The target was a DUF2017 domain-containing protein from Ereboglobus, possibly a single domain of it: MSRIEITLSLKIVAPLLDLLKATADELKTQLAVQLHPPANGDDAEMDEMWRDSLLSTQNEGVGVLLALFDGNFFETGVVTINAAESMQIIRACTALRLQMRLRQLADIPDETLEQGIGDFDALQPAARRALMAYMFLATLQELIIRHFEP

The starting binder was a nanobody of 123 residues: QVQLVESGGGLVQAGGSLRLSCAASGFNPSSAEMGWYRQAPGKEREFVAAIIWILEITYYADSVKGRFTISRDNAKNTVYLQMNSLKPEDTAVYYCAVRRSSYIRMGRGYLYWGQGTQVTVSS

This is the structural model for those sequences.
Amino acid sequence: MSRIEITLSLKIVAPLLDLLKATADELKTQLAVQLHPPANGDDAEMDEMWRDSLLSTQNEGVGVLLALFDGNFFETGVVTINAAESMQIIRACTALRLQMRLRQLADIPDETLEQGIGDFDALQPAARRALMAYMFLATLQELIIRHFEP
Amino acid sequence: QVQLVESGGGLVQAGGSLRLSCAASGFNPSSAEMGWYRQAPGKEREFVAAIIWILEITYYADSVKGRFTISRDNAKNTVYLQMNSLKPEDTAVYYCAVRRSSYIRMGRGYLYWGQGTQVTVSS
């Protein structure tokens, strides 16, 4: 069985968790990825059941991600990710990142996100925190991919 | 232009310590991942340690975990590798590397290499 341990700076990461939690709360009733239901002959009840299933799957994954920040994380800064949960965590990171782009990061052009912010410390504190959280989630995804891809 | 200058290599007895330094210039460290790789004679270059600069996220190869520590000094644009409890199998040329990271996709961008610094651990 494969797992990865990542050492995080408590000083930097702990302040980001409130934003992650708030974003997760928004996703309880909102799909981060807008999908069309399968063709089913205009069956509104089936469409609603399909959407509810997607929400349940999304938010189960968000729960797995948030559970990484347990008592051990707050004591040592260490987060452990195992292979069995890796895809759920990657998808949860995507969902949170998409939601942040719709909210706190809506006014930041994609080119700026791609190139990085040159004067990070000049940003307003809320924008700085959102970019930090966004980049943190992107880092978790990349580390999972690097470690668990054969 | 990106420049990476390694220092701190040398000869050390098994069980000893060395501290490698990598001074960086020519890029914005706030969107960078910096790290150390090593290459022993006749072997492929392998990952040792990395730090995501602005987040201070660190991670290590299993072979060095608990013995090596990567860190940074913002004021000097310098990354350090503190190597403790050195073993003969740690003998290699150690390369500093930098990768530009984007907020959309971490790990995208070029990997730039320093010249390398020799670390030799004798029995």

The site was mostly helical. Its hydrophobic surface included the target's Phe120, Met132, Met135, Phe136 and Leu143, with charged residues such as Glu114 and Arg146 nearby and a strand running through Thr7. The nanobody met it with all three binding loops, CDR1, CDR2 and CDR3. Residues are numbered sequentially along each chain, without an antibody numbering scheme. Every structure and every change in binding was computed, and none was measured. Each trial mutated the best design so far, called the reference, and was judged against it.

The first trial put tyrosine in place of Glu33 in CDR1 and valine in place of Ile104 in CDR3, and the pair was computed to be unfavorable. Glu33 had formed a salt bridge with the target's Arg146, while Ile104 had rested against the target's Asp110, Leu113 and Glu114. The variant could not be placed on the target with confidence. Losing the charge pair and shortening a hydrophobic side chain were both plausible costs, but they could not be separated.

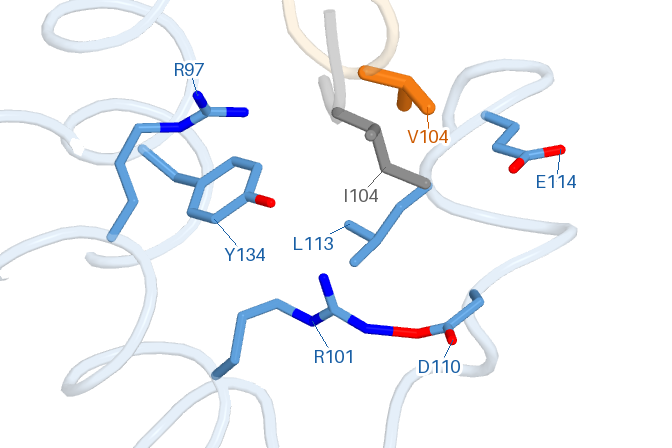
Valine (orange) in place of Ile104 (gray), with target residues in blue, including Arg97, Asp110, Leu113 and Glu114. Here and below, any dashes link polar atoms that lie close in one sampled model; some don't hold up in repeat predictions, and the text doesn't count them.

Serine in place of Arg99 and histidine in place of Tyr103, both in CDR3, were together computed to be unfavorable. Arg99 had sat close to the target's Arg146, so serine might have relieved a repulsion. Tyr103, however, had lain against the target's Leu113, Gly116, Ile117, Leu131 and Met135, a largely nonpolar patch that may suit the polar histidine ring poorly. With no reliable model of the new complex, that remained a guess.

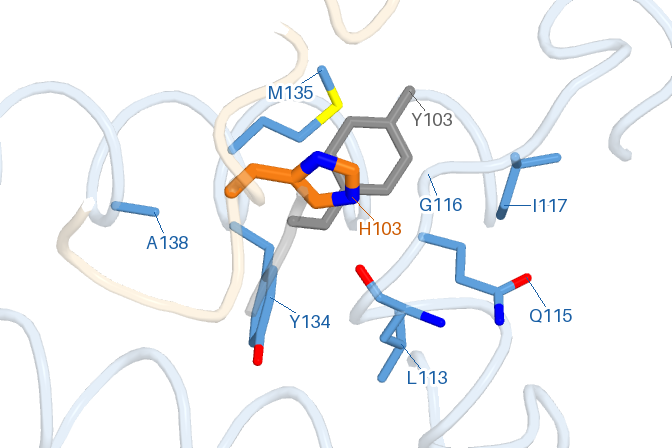
Histidine in place of Tyr103, near the target's Leu113, Gly116, Ile117 and Met135.

Next came serine in place of Leu55 in CDR2 with phenylalanine in place of Tyr103, a combination computed to be strongly unfavorable. Leu55 had nestled among the target's Met132, Met135 and Phe136, which a small polar serine would do little to cover. That seemed a bigger disturbance than removing a tyrosine hydroxyl, though the variant's position was too uncertain to show it. The starting design remained the reference.

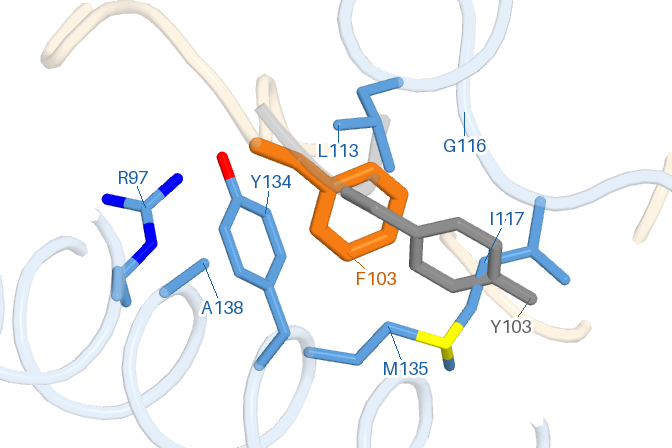
Phenylalanine in place of Tyr103, with the target's Leu113, Ile117, Tyr134 and Met135.

The fourth trial placed methionine in place of Ile57 and valine in place of Thr58, and these CDR2 neighbors were computed to be favorable. Met57 kept isoleucine's contacts with the target's Leu8, Phe136 and Thr139 and also reached Leu140. Val58 preserved a backbone hydrogen bond to the target's Thr7 and added packing against that residue. A longer, flexible side chain beside a strand-friendly valine may have fitted more closely, even though the binder's Leu55 lost touch with the target's Met135. Both mutations were carried forward, their separate contributions unknown.

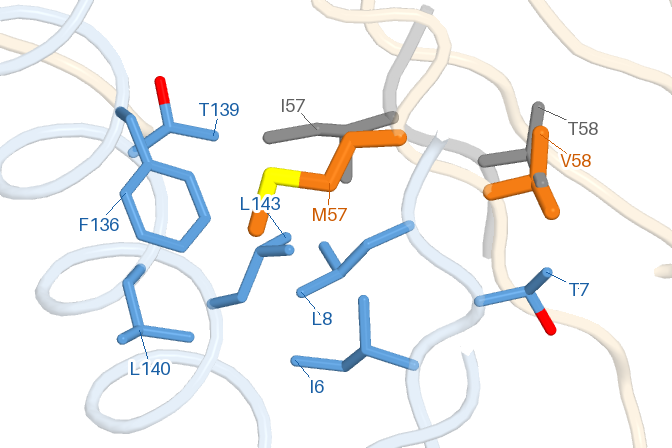
Methionine in place of Ile57 and valine in place of Thr58, with the target's Thr7, Leu8, Phe136, Thr139 and Leu140.

A CDR3 variant with tryptophan in place of Arg99 and tyrosine in place of Arg108 was computed to be strongly unfavorable. In the reference, Arg99 was still near the target's Arg146, and Arg108 only grazed the target's Glu142. Those contacts did not explain so large a drop, and no dependable binding geometry emerged. Two aromatic rings may have altered the loop's shape.

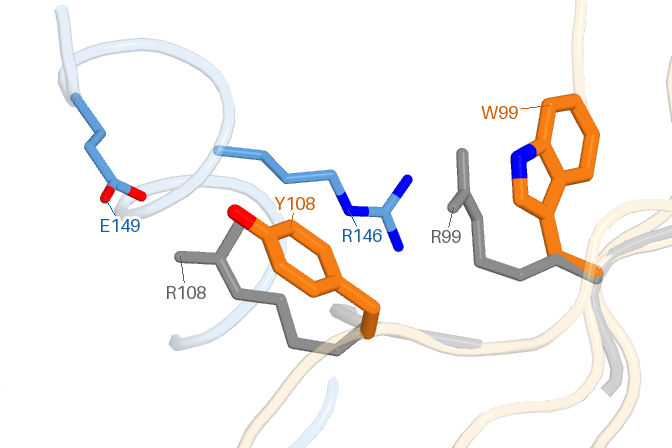
Tyrosine in place of Arg108 and tryptophan in place of Arg99, overlaid on the earlier design's pose beside the target's Arg146 and Glu149.

Isoleucine in place of Ser30 in CDR1, combined with valine in place of Tyr103, was computed to be favorable. Ser30 had made no consistent contact, whereas Ile30 reached the target's Phe120 and Met135. Tyr103 had leaned on the target's Gly116 and Met135 in this reference. Val103 instead settled against the target's Leu113, Leu131, Tyr134 and Met135, with a backbone hydrogen bond to Leu113. Isoleucine probably buried more nonpolar surface, and the compact valine may have let CDR3 sit closer. Either could have driven the gain, and both entered the reference.

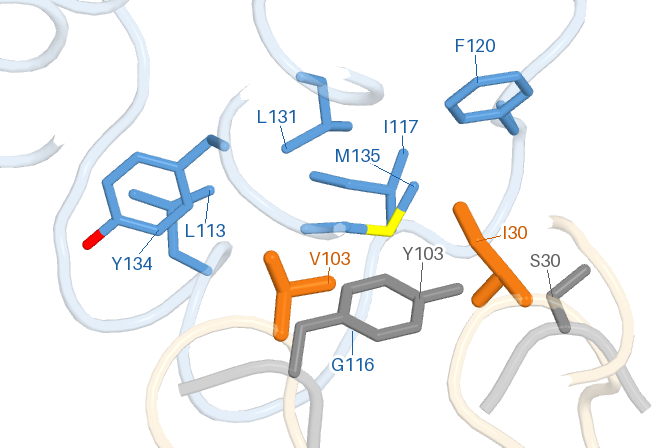
Valine in place of Tyr103 and isoleucine in place of Ser30, with the target's Leu113, Phe120, Leu131, Tyr134 and Met135.

The seventh trial, threonine in place of Tyr59 in CDR2 and valine in place of Ile104, was computed to be unfavorable. Position 59 made only glancing contact before and after. Val104 kept a backbone hydrogen bond to the target's Arg97 and packing with Leu113 and Glu114, but lost the contact with Asp110 and a backbone bond to Leu113. The binder's Met57 also slipped away from the target's Ile6 and Leu140. Both trials containing Val104 thus pointed to a use for isoleucine's extra carbon, though neither tested it alone.

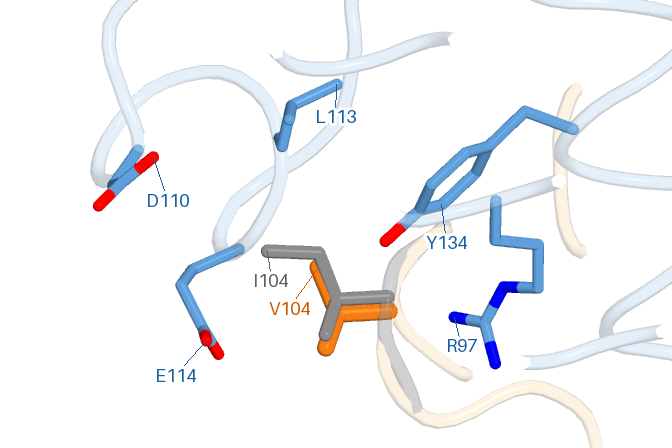
Valine in place of Ile104, among the target's Arg97, Asp110, Leu113, Glu114 and Tyr134.

On its own, isoleucine in place of Leu55 was computed to be strongly unfavorable. Leucine had touched the target's Phe136 in this reference, while isoleucine touched Ile12, Met132, Phe136 and Thr139, so the contacts did not account for the loss. The two residues are isomers, but isoleucine branches right next to the backbone, which may have strained this part of CDR2.

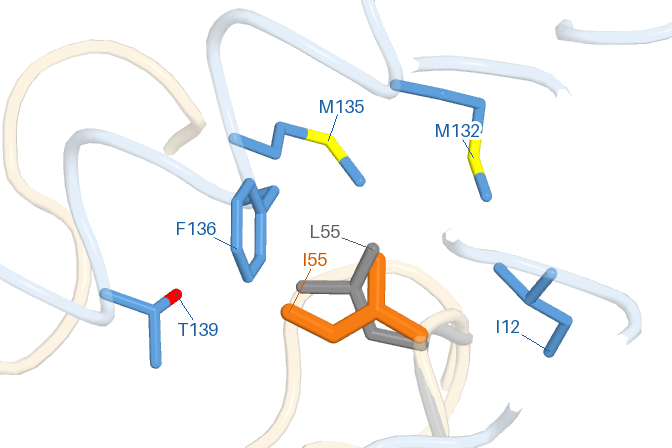
Isoleucine in place of Leu55, with the target's Ile12, Met132, Met135, Phe136 and Thr139.

Valine in place of Leu55 was computed to be strongly unfavorable as well. It retained the contact with the target's Phe136, and the binder's Glu56 even gained a hydrogen bond to the target's Ser9. Again the contacts offered no explanation. Valine shares isoleucine's early branch, suggesting that this position depended on leucine's particular shape and that being hydrophobic was not enough.

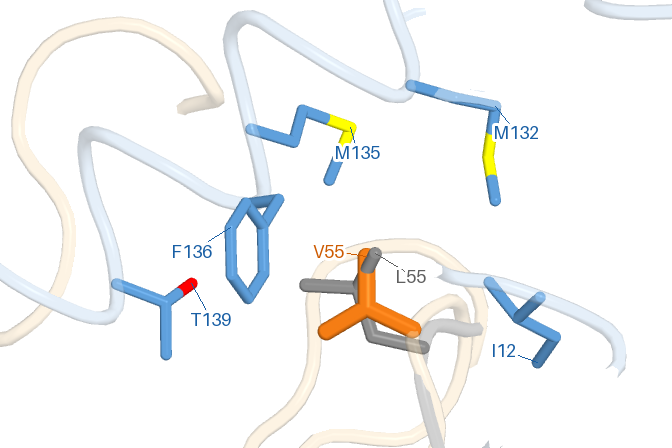
Valine in place of Leu55, beside the target's Met132, Met135 and Phe136.

The tenth trial put phenylalanine in place of Ile52 in CDR2, which was computed to be favorable. Isoleucine had rested on the target's Thr139, and the larger ring spanned both Thr139 and Leu143, about one helical turn apart. That wider coverage likely outweighed a lost contact between the binder's Met57 and the target's Ile6. Here the predicted gain belonged to a single mutation, and Phe52 joined the reference.

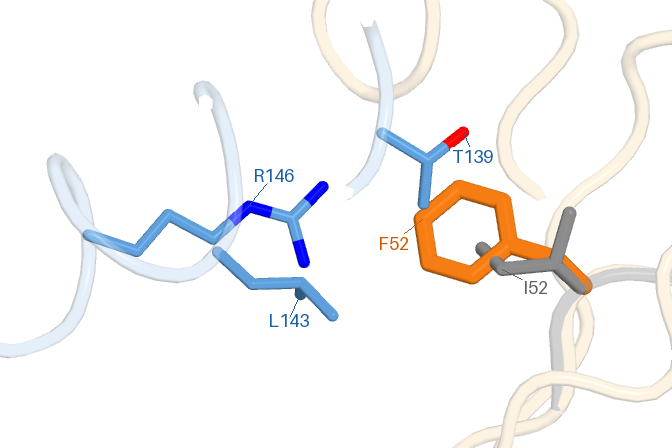
Phenylalanine in place of Ile52, with the target's Thr139, Leu143 and Arg146.

In CDR3, lysine in place of Arg99 with alanine in place of Ser102 was computed to be unfavorable. Lys99 gained a salt bridge to the target's Glu142 but stayed near the positive Arg146. Ser102 had packed against the target's Glu114 and hydrogen-bonded to its backbone, whereas alanine, lacking a hydroxyl, hardly reached it. The binder's Val103, Met106 and Gly107 lost contacts too, so a general loosening of the loop may have cost more than the new charge pair returned.

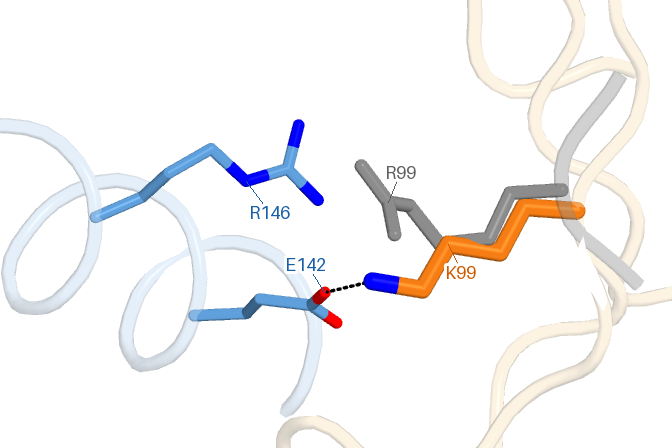
Lysine in place of Arg99, near the target's Glu142 and Arg146.

Pairing phenylalanine in place of Leu55 with arginine in place of Tyr59 was computed to be strongly unfavorable. Phe55 kept the contacts leucine made in this reference, with the target's Met132, Met135 and Phe136, and added Thr139. Tyr59 had lain against the target's Leu143 and hydrogen-bonded to Arg146. Arg59 touched the target's Ile6 and Leu143 but traded that bond for a close approach of like charges. Elsewhere, contacts shifted both ways, with the binder's Ile30 and Ser102 losing partners. Repulsion, a poorly fitting ring at position 55, or both could have been responsible.

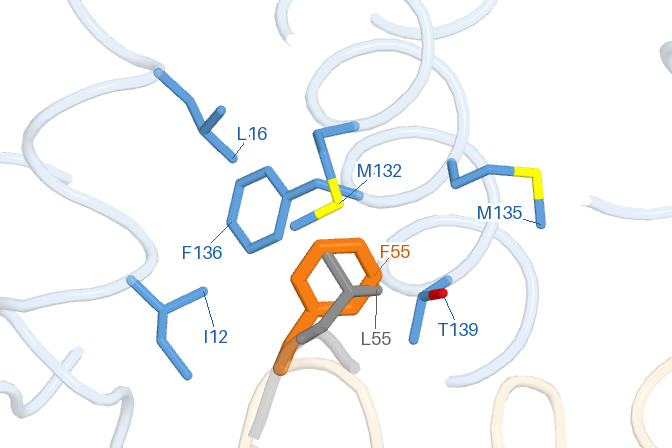
Phenylalanine in place of Leu55, with the target's Met132, Met135, Phe136 and Thr139.

The next trial, proline in place of Gly107 in CDR3, was computed to be unfavorable. Glycine's backbone had hydrogen-bonded to the target's Arg146, while proline merely brushed Glu142. Although some contacts appeared elsewhere, the binder's Asn28 and Ser102 lost hydrogen bonds to the target's backbone. Proline's ring restricts backbone angles and probably ruled out a loop shape that glycine allowed.

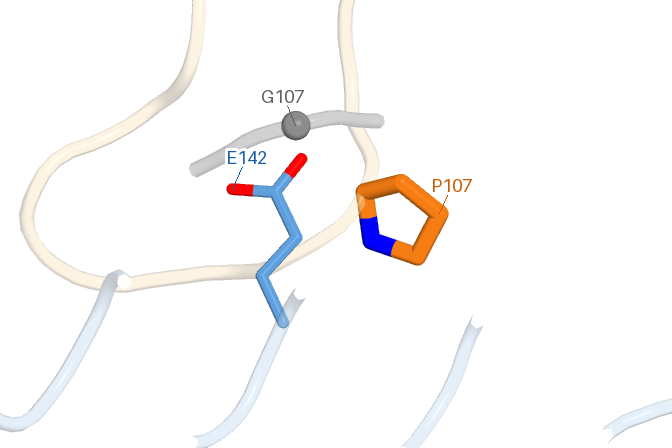
Proline in place of Gly107 near the target's Glu142, with the old binder overlaid on the new pose.

Serine in place of Arg105, also in CDR3, was computed to be roughly neutral. Arginine had formed a salt bridge with the target's Glu114, and serine found no lasting partner. The bridge apparently contributed little, as often happens when water competes for both charges. The reference kept Arg105.

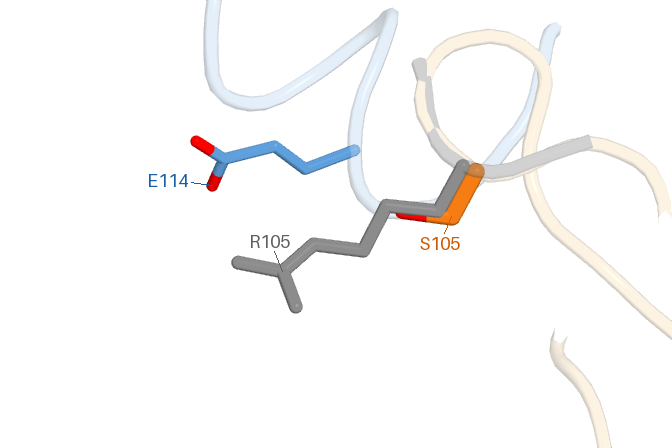
Serine in place of Arg105, beside the target's Glu114.

With aspartate in place of Tyr59 and lysine in place of Arg99, binding was computed to be essentially unchanged. Asp59 still touched the target's Leu143 and exchanged tyrosine's hydrogen bond to Arg146 for one to the target's His147. Lys99 remained near Arg146, and the binder's Val58 lost its backbone bond to the target's Thr7. Gains and losses may have balanced, and neither mutation was kept.

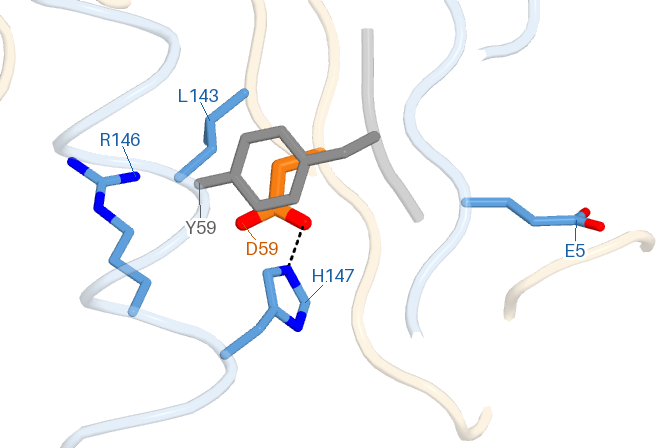
Aspartate in place of Tyr59, with the target's Glu5, Leu143, Arg146 and His147.

The best design overall was the one from the tenth trial: QVQLVESGGGLVQAGGSLRLSCAASGFNPISAEMGWYRQAPGKEREFVAAIFWILEMVYYADSVKGRFTISRDNAKNTVYLQMNSLKPEDTAVYYCAVRRSSVIRMGRGYLYWGQGTQVTVSS

It carried Ile30, Phe52, Met57, Val58 and Val103. Together these mutations were computed to be strongly favorable relative to the start, and the interface was predicted with confidence.

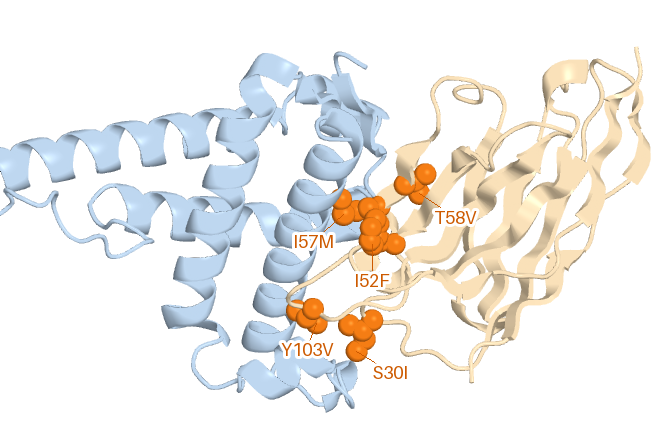
The whole final complex, with the target in pale blue, the binder in pale orange and the side chains that differ from the start as orange spheres.

Against this target, the predictions favored well-shaped hydrophobic side chains along the helical face from its Leu131 to Leu143. In the binder's CDR2, that meant phenylalanine at 52 and leucine at 55, along with a flexible methionine at 57 and a valine at 58 whose backbone paired with the target's strand. Isoleucine at 30 and a compact valine at 103, favored as a pair, covered the surface around the target's Met135. The predictions also supported keeping glycine at 107 and, less directly, an acidic residue at 33, serine at 102 and isoleucine at 104.

They argued most strongly against replacing Leu55, even with close relatives. They also disfavored proline at 107 and, in paired mutations, aromatic rings at 99 and 108 or a new positive charge at 59 beside the target's Arg146. The salt bridge from position 105 appeared dispensable, and extra contacts alone did not ensure better predicted binding.